User: How does an antibody grip a surface where greasy helical side chains lie beside a loop bearing charges and exposed backbone? My target is an AsnC/Lrp transcription regulator ligand binding domain-containing protein from unclassified Theionarchaea.

Target: MHYELIAQCDPTERQHVIQEIEMSGGIIRDILEDQDKLLLFIEYNEYTQKKVHLLETLNNLVAQLGDAFTFPVPTA

Starting Fv: VH: EVQLVESGGALVQPGRSLRLSCAASGFTFSYMSMHWVRQAPGKGLEWVSGIKGSGGTTGYADSVKGRFTISRDNAKNSLYLQVNSLRAEDTALYYCVKEQRVVNLDFYEYGMFAYWGQGTLVTVSS VL: DIVMTQFPLSLPVTPGEPASISCRSSQSLLRNRRFNPLDWYLQKPGQSPQLLIYLVSNRASGVPDRFSGSGSGTDFTLKISRVEAEDVGVYYCMQSLSGYTFGQGTRLEIK

Modelled complex:
């Protein structure tokens, strides 16, 4: 099972965010610059890493970084 | 140990102005969206205003647009609400609120009002 | 402009018995199949509000498992399986899909 995530990240937090995601088993497939933000394209394989572990990492990042690390919300 | 301490509430006459303050600690203030929520005596909760961590994006309830201004000083870890042209219906306990963000099982993020101060009372009476 | 309506407004309960509080939105909160930005807050007597449930059914940290939330779209329910004296207070639902709107509150009291 593969899941793909897109996150926005303040460039000043780039190293911290990438390091935490990769240590939790996420794979950074691409990074795009968009004005003052980075778009991170993250891939995750549920068979090699439990979803709950990745979610814990993402929740820690979101709680710590607030507006500096966000996910695009799909619009209807 | 998130702490939010409001101040600046007072008894004032209609038409007057006040500046409410909230001192924040225990988190990276400049990254966090902040809100003001008020509660009139014996009444329910009403969202008043919100501001993103950078201070560049603000929002207001229709009942206060044009009269209230939210701002923040990230160097001082402080949130402000300038309340102008006060009316009797603005009488309320004003809470400082910190937004907390989480990611759900479908990897969508969500903001919630996780931390509240004790409030500062504004009374508008003739 | 999303209006949140709570039922009942006053809820006297005998300790040890279940309680159920309803919240209805004037328009559907449901987005993307399962996303409903609906939270529950508890304000105990003399205290500031505290987050109880977020995203319909997720308990906030430290909230006992006797509290549960359910619902989708326009109709949401907070249940307390066995009411205790410490549960007294006013319960508010809040939507955050478009702006922020609280229900009027449900006052839970021990009778």
């Amino acid at each position: 099972m593969h899941y793909e995530l897109i996150a926005q990240c303040d460039p000043t937090e780039r190293q911290h965010v990438i390091q935490e995601i990769e240590m939790s088993g996420g794979i950074i497939r691409d990074i795009l610059e968009d004005q003052d933000k980075l778009l991170l394209f993250i891939e995750y394989n549920e068979y090699t890493q439990k979803k709950v572990h990745l979610l814990e990492t993402l929740n820690n990042l979101v709680a710590q970084l607030g507006d500096a690390f966000t996910f695009p919300v799909p619009t209807a | 140990e998130v702490q939010l301490v409001e101040s600046g509430g007072a008894l004032v006459q209609p038409g007057r102005s006040l500046r409410l303050s909230c001192a924040a600690s225990g988190f990276t203030f400049s990254y966090m969206s902040m809100h003001w929520v008020r509660q009139a005596p014996g009444k329910g909760l009403e969202w008043v205003s919100g501001i993103k961590g950078s201070g560049g994006t603000t929002g207001y309830a229709d009942s206060v647009k044009g009269r209230f201004t939210i701002s923040r000083d990230n160097a001082k870890n402080s949130l402000y609400l300038q309340v102008n042209s006060l009316r009797a219906e603005d009488t309320a306990l004003y809470y400082c609120v910190k937004e907390q963000r989480v990611v759900n099982l479908d990897f969508y993020e969500y903001g919630m009002f996780a931390y509240w101060g004790q409030g500062t009372l504004v009374t508008v009476s003739s | 402009d999303i209006v949140m309506t709570q039922f009942p407004l006053s809820l006297p309960v005998t300790p040890g018995e279940p309680a159920s509080i309803s919240c209805r939105s004037s328009q559907s909160l449901l987005r993307n199949r399962r996303f409903n930005p609906l939270d529950w807050y508890l304000q105990k007597p003399g205290q500031s509000p505290q987050l109880l449930i977020y995203l319909v059914s997720n308990r906030a940290s430290g909230v006992p498992d006797r509290f549960s939330g359910s619902g989708s779209g326009t109709d949401f329910t907070l249940k307390i399986s066995r009411v205790e004296a410490e549960d007294v207070g006013v319960y508010y639902c809040m939507q955050s899909l478009s702006g922020y709107t609280f229900g009027q509150g449900t006052r839970l009291e021990i009778k």

Model: It has to cover the nonpolar surface while giving buried polar groups partners. Every structure and effect here comes from computation, not measurement. H: and L: mark the antibody's heavy and light chains, unprefixed residues are the target's, and numbering is sequential along each chain. Each candidate is compared with the parent sequence, the best design so far.

User: I only have budget for substitutions predicted to improve binding. Does H:M32V qualify?

Model: It doesn't; predicted binding falls sharply. In CDR-H1, H:M32 rests against Q64 and G66, where a target helix ends. Short, branched valine may fit poorly there, but the candidate has no reliable pose to confirm that.

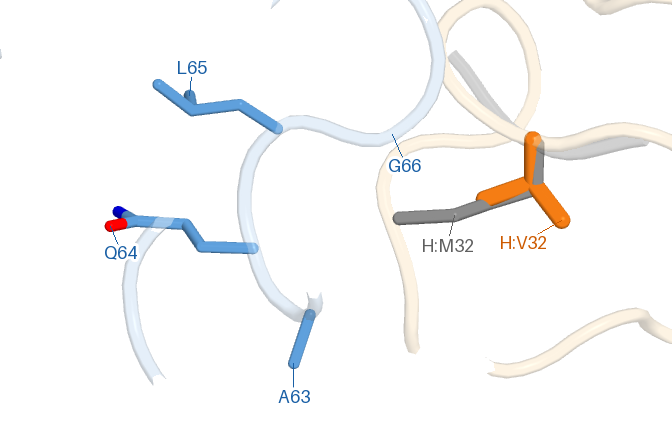
H:M32V near Q64 and G66, with the old side chain gray, the new one orange and target residues blue. In every panel, a dashed line is a polar contact in that particular model; the discussion ignores those that don't recur across predictions.

User: Indicate whether L:R31Q raises, lowers or preserves predicted binding.

Model: Preserves it. This CDR-L1 arginine only grazes A76, and glutamine makes no lasting contact, so little seems to be at stake.

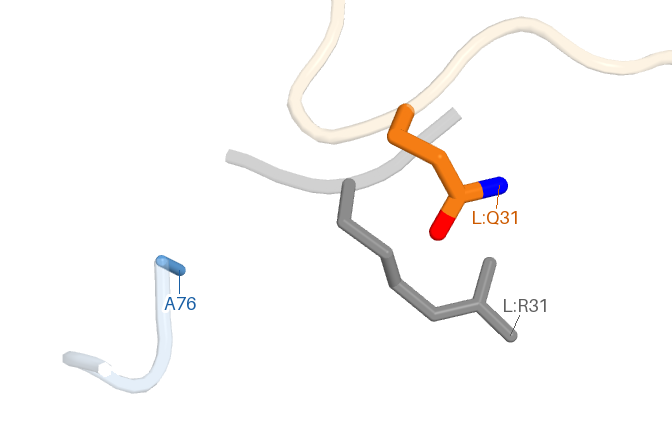
L:R31Q beside A76.

User: Does H:L105E make a better or a worse binder?

Model: A better one, as predicted, and it becomes the parent sequence. Both residues hydrogen-bond to K51 through their CDR-H3 backbone, so the contacts don't explain the gain. A negative charge near that lysine may help, though this model shows no salt bridge.

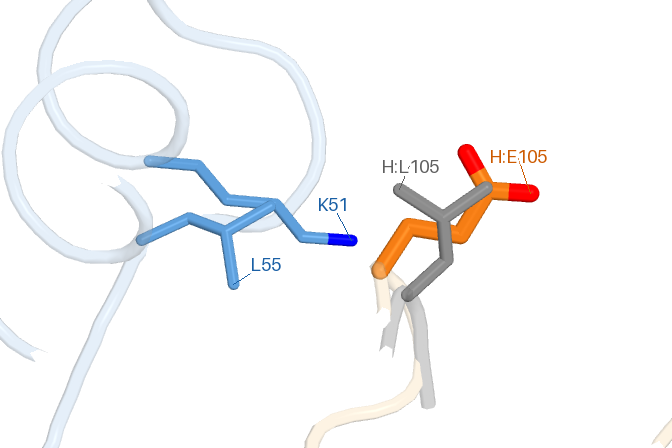
H:L105E with K51 and L55.

User: With H:V103F, is binding tightened or loosened?

Model: Seemingly neither, in the prediction. In CDR-H3, H:V103 touches L55, V62 and F71 and hydrogen-bonds to N59 through its backbone. Phenylalanine adds packing on L58 and N59, and H:E105 trades its backbone bond to K51 for a salt bridge. However, H:F107 leaves L5, so gains and losses may cancel.

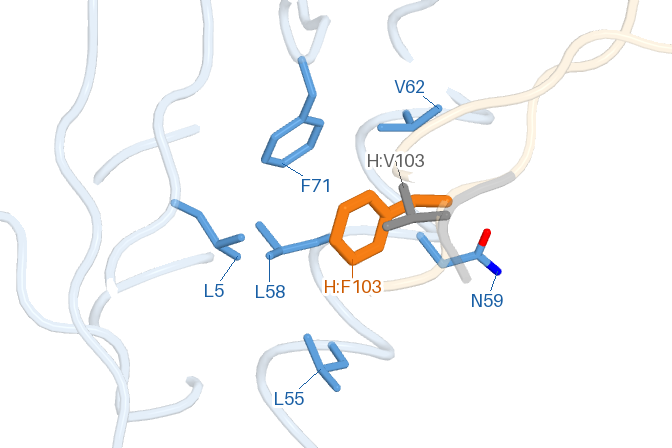
H:V103F among L55, L58, N59, V62 and F71.

User: Does the H:Q100V candidate hold the target more tightly?

Model: Seemingly not; its predicted grip stays similar. The CDR-H3 glutamine leans on A63, while valine has no consistent partner, suggesting that this contact is dispensable.

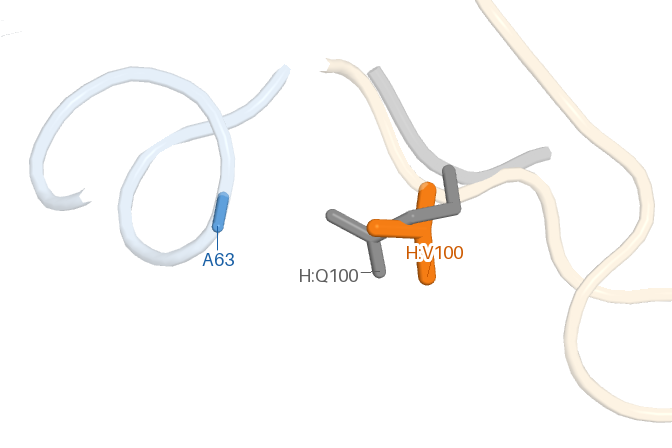
H:Q100V beside A63.

User: Does H:Y31F disrupt association?

Model: No, predicted association is essentially unaffected. Removing the hydroxyl from this CDR-H1 tyrosine costs its hydrogen bond to E13. The ring still lies on L65 and A68, and the backbone still pairs with that of D67, which apparently suffices.

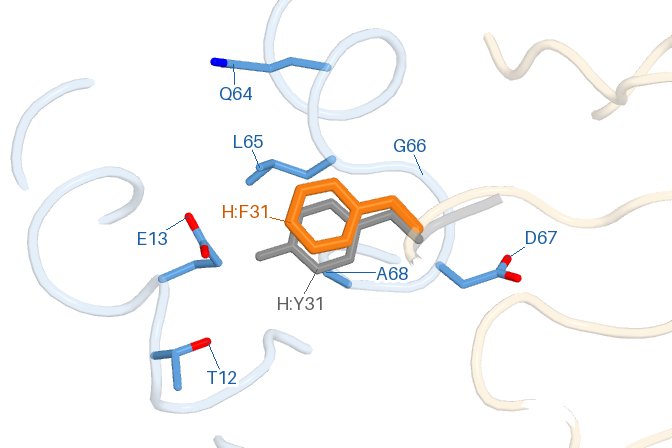
H:Y31F with E13, L65, D67 and A68.

User: Does H:F107P earn a place in my budget?

Model: It doesn't; predicted binding goes down. From CDR-H3, H:F107 reaches into a largely hydrophobic patch formed by L5, Y44, K51, L55 and L58. Proline keeps only L5, and the hydrogen bonds from H:E105 to K51 and H:E109 to F71 also vanish. Both the missing ring and proline's constrained backbone could be responsible.

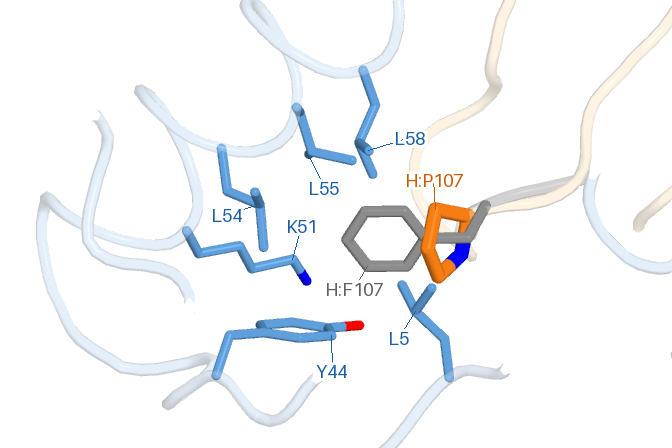
H:F107P with L5, Y44, K51, L55 and L58.

User: Does H:Y31K raise, lower or preserve binding?

Model: It is predicted to preserve it. Lysine replaces the hydrogen bond to E13 with a salt bridge and loses A68, while keeping L65 and the backbone bond to D67. An aromatic ring appears optional here.

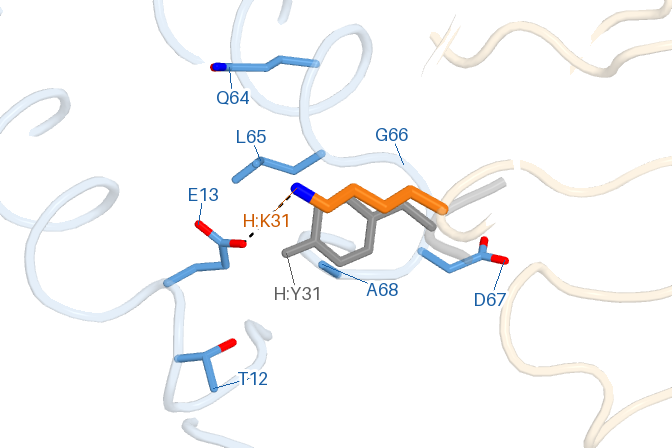
H:Y31K with E13, L65, D67 and A68.

User: Is the binder better or worse with H:E109Q?

Model: Better, by prediction, so this substitution joins the parent sequence. Glutamine keeps this CDR-H3 position against T70 and F71, though glutamate's hydrogen bond to the F71 backbone is lost, and H:V103 gains packing on N59. The contacts offer no clear explanation; a neutral amide may be cheaper to bury than a carboxylate.

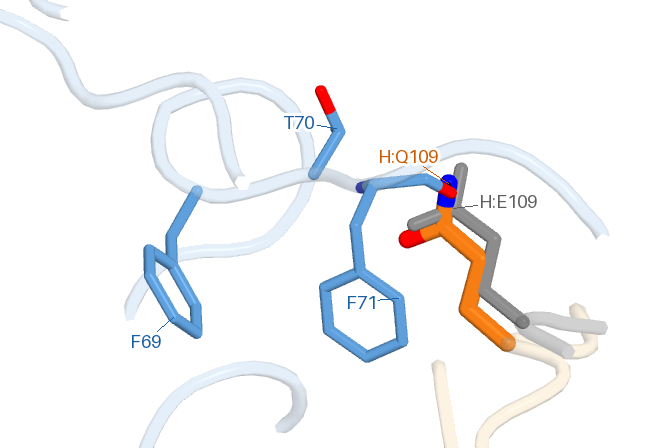
H:E109Q beside F69, T70 and F71.

User: Does H:Y108F tighten or loosen binding?

Model: Neither, by the look of the prediction. Either ring at this CDR-H3 position sits against V73 and P74, so the hydroxyl seems to contribute little.

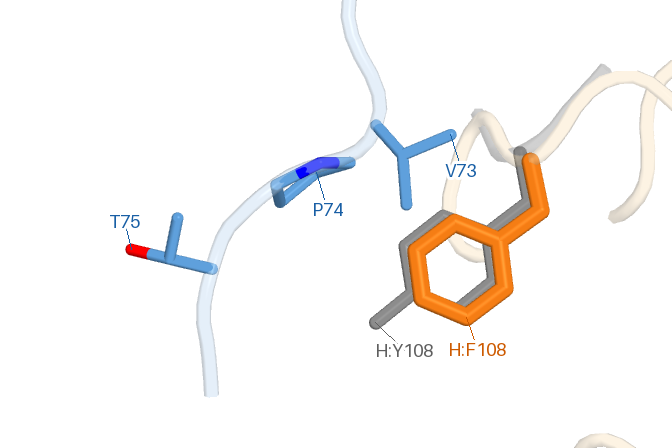
H:Y108F with V73, P74 and T75.

User: Does a candidate with H:Y31D and H:V102I hold on more tightly?

Model: Seemingly not; its predicted grip loosens. Aspartate keeps L65 and the D67 backbone bond, but loses A68 and puts a negative charge near E13, where tyrosine had a hydrogen bond. In CDR-H3, H:I102 merely brushes N59 and V62, as valine does. Repulsion is plausible, since phenylalanine and lysine are tolerated at H:31, but neither substitution is isolated.

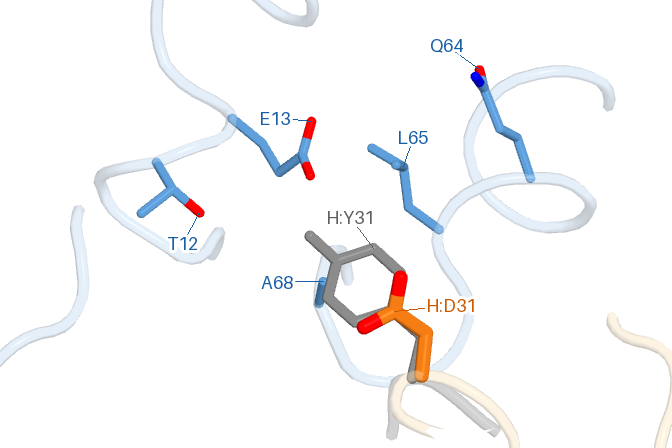
H:Y31D near E13, L65 and A68.

User: Is association disrupted by H:G53K?

Model: No, it is about the same in the prediction. This CDR-H2 position keeps its backbone hydrogen bond to D67, while lysine adds a salt bridge to D10 and packing on D67 and A68. The cost of desolvating and immobilizing a lysine may offset those gains.

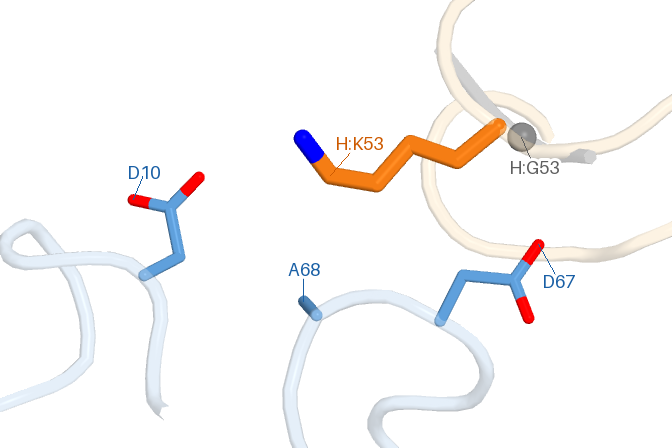
H:G53K with D10, D67 and A68.

User: Does H:R101Y together with L:L97D qualify for my budget?

Model: It qualifies; predicted binding goes up, and both enter the parent sequence. In CDR-H3, arginine touches V62 and forms a salt bridge with D67. Tyrosine covers V62 and G66 and hydrogen-bonds to D67, which also gains a bond to the H:S33 backbone. Neither residue at L:97, in CDR-L3, keeps in contact with the target. A ring with a polar tip plausibly suits this partly greasy spot, but the credit belongs to the pair.

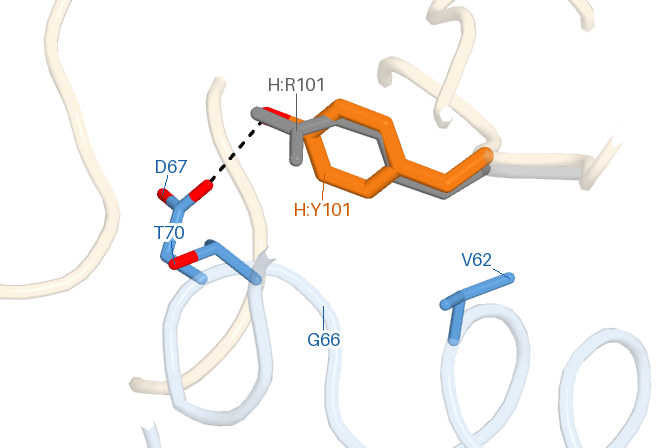
H:R101Y with V62, G66 and D67.

User: On this parent sequence, does H:V103F raise, lower or preserve binding?

Model: It lowers predicted binding. Valine already touches L58, N59, V62 and F71. Phenylalanine adds L55, H:E105 forms a salt bridge with K51, and H:Y108 reaches L5, but H:F107 loses L5, Y44 and K51. The larger side chain probably unseats H:F107, more extensively than when this substitution was neutral.

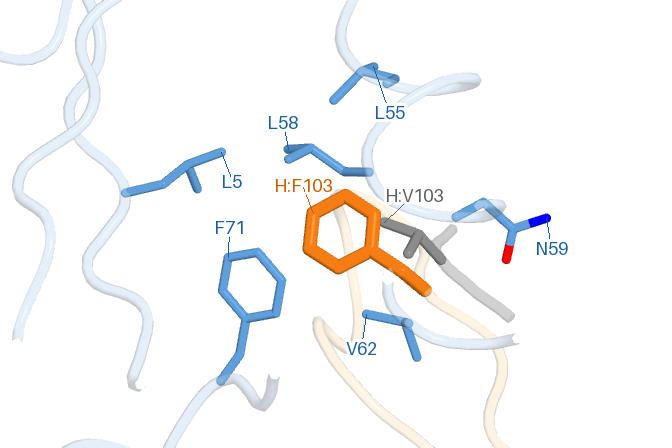
H:V103F with L5, L55, L58, V62 and F71.

User: Do H:G53A and H:N104F together make a better or a worse binder?

Model: A worse one, as modelled. Alanine retains glycine's backbone bond to D67 and adds packing there, while H:104 in CDR-H3 only skims L55 as either residue. H:Y101 gains packing on D67, and H:Q109 loses V62. These small shifts don't account for the decline. Lysine's earlier tolerance at H:53 casts some suspicion on H:N104F, without isolating it.

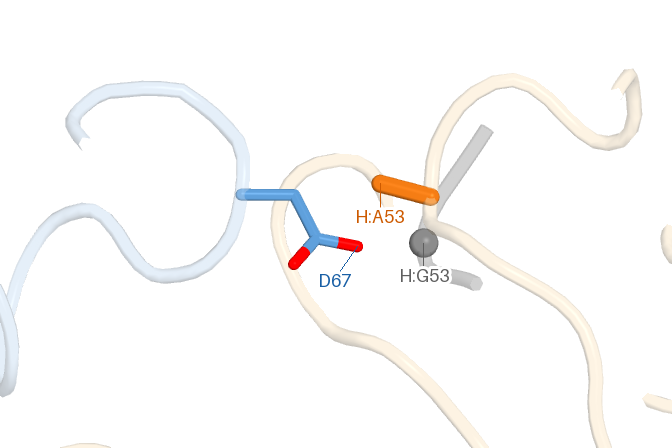
H:G53A beside D67.

User: With H:M32I and H:V103N, is binding tightened or loosened?

Model: Greatly loosened, according to the prediction, and no dependable pose emerges. In the parent sequence, H:M32 lies against G66, and H:V103 sits among L58, V62 and F71. Isoleucine branches near the backbone, like the valine tried at H:32, while asparagine would bring a polar amide into greasy surroundings. Either or both could be to blame.

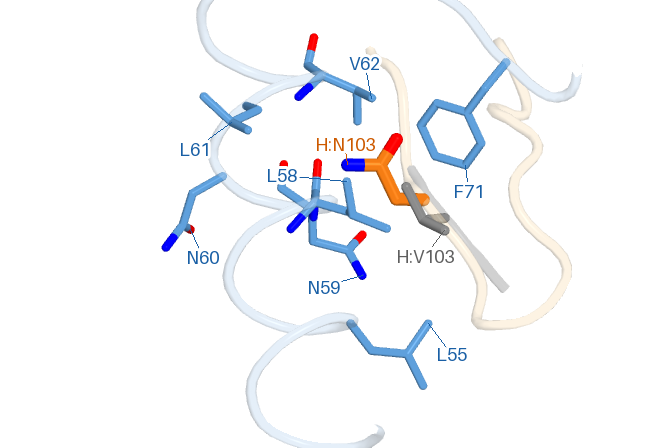
H:V103N, laid onto the parent sequence's pose, among L58, N59, V62 and F71.

User: Does H:Y31F give the current parent sequence a tighter hold?

Model: Seemingly not; the predicted grip stays similar. Phenylalanine keeps the packing on E13, L65 and A68 and the backbone bond to D67. The hydrogen bond to E13 again appears expendable.

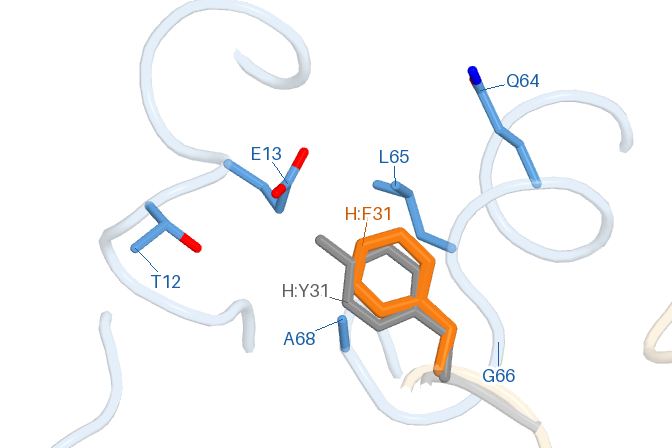
H:Y31F with E13, L65 and A68.

User: Which design comes out best, and what does this target want?

Model: The best carries H:L105E, H:E109Q, H:R101Y and L:L97D. It is predicted to bind far better than the starting Fv, with moderate confidence in its interface.

Final Fv: VH: EVQLVESGGALVQPGRSLRLSCAASGFTFSYMSMHWVRQAPGKGLEWVSGIKGSGGTTGYADSVKGRFTISRDNAKNSLYLQVNSLRAEDTALYYCVKEQYVVNEDFYQYGMFAYWGQGTLVTVSS VL: DIVMTQFPLSLPVTPGEPASISCRSSQSLLRNRRFNPLDWYLQKPGQSPQLLIYLVSNRASGVPDRFSGSGSGTDFTLKISRVEAEDVGVYYCMQSDSGYTFGQGTRLEIK

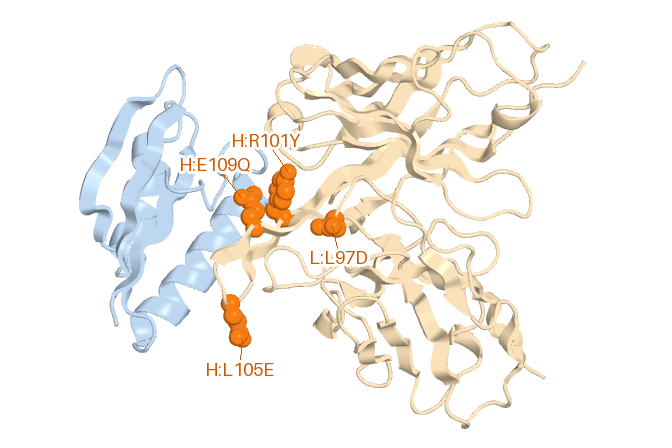
The final complex, with the target pale blue, the binder pale orange and side chains that differ from the start as orange spheres.

The predictions favor an interface carried by the heavy chain. Its hydrophobic core is a large ring at H:107, against L5, Y44 and the helix from K51 to L58, alongside a compact valine at H:103, against L58, V62 and F71. Methionine is favored at H:32, next to G66.

Around that core, D67 takes hydrogen bonds from H:Y31, H:S33, H:G53 and H:Y101, the last favored in combination with L:D97. Glutamate is preferred to leucine at H:105, and neutral glutamine to glutamate at H:109, where in the final model it bonds to the backbone of F69 and F71. H:31 accepts tyrosine, phenylalanine or lysine, and H:108 accepts tyrosine or phenylalanine.

The predictions argue against valine at H:32, proline at H:107 and extra bulk at H:103. Less certainly, because they come from paired substitutions, they discourage an acid facing E13, isoleucine at H:32, asparagine at H:103, and H:G53A with H:N104F. Added salt bridges or packing do not reliably improve predicted binding, especially when they disturb H:F107.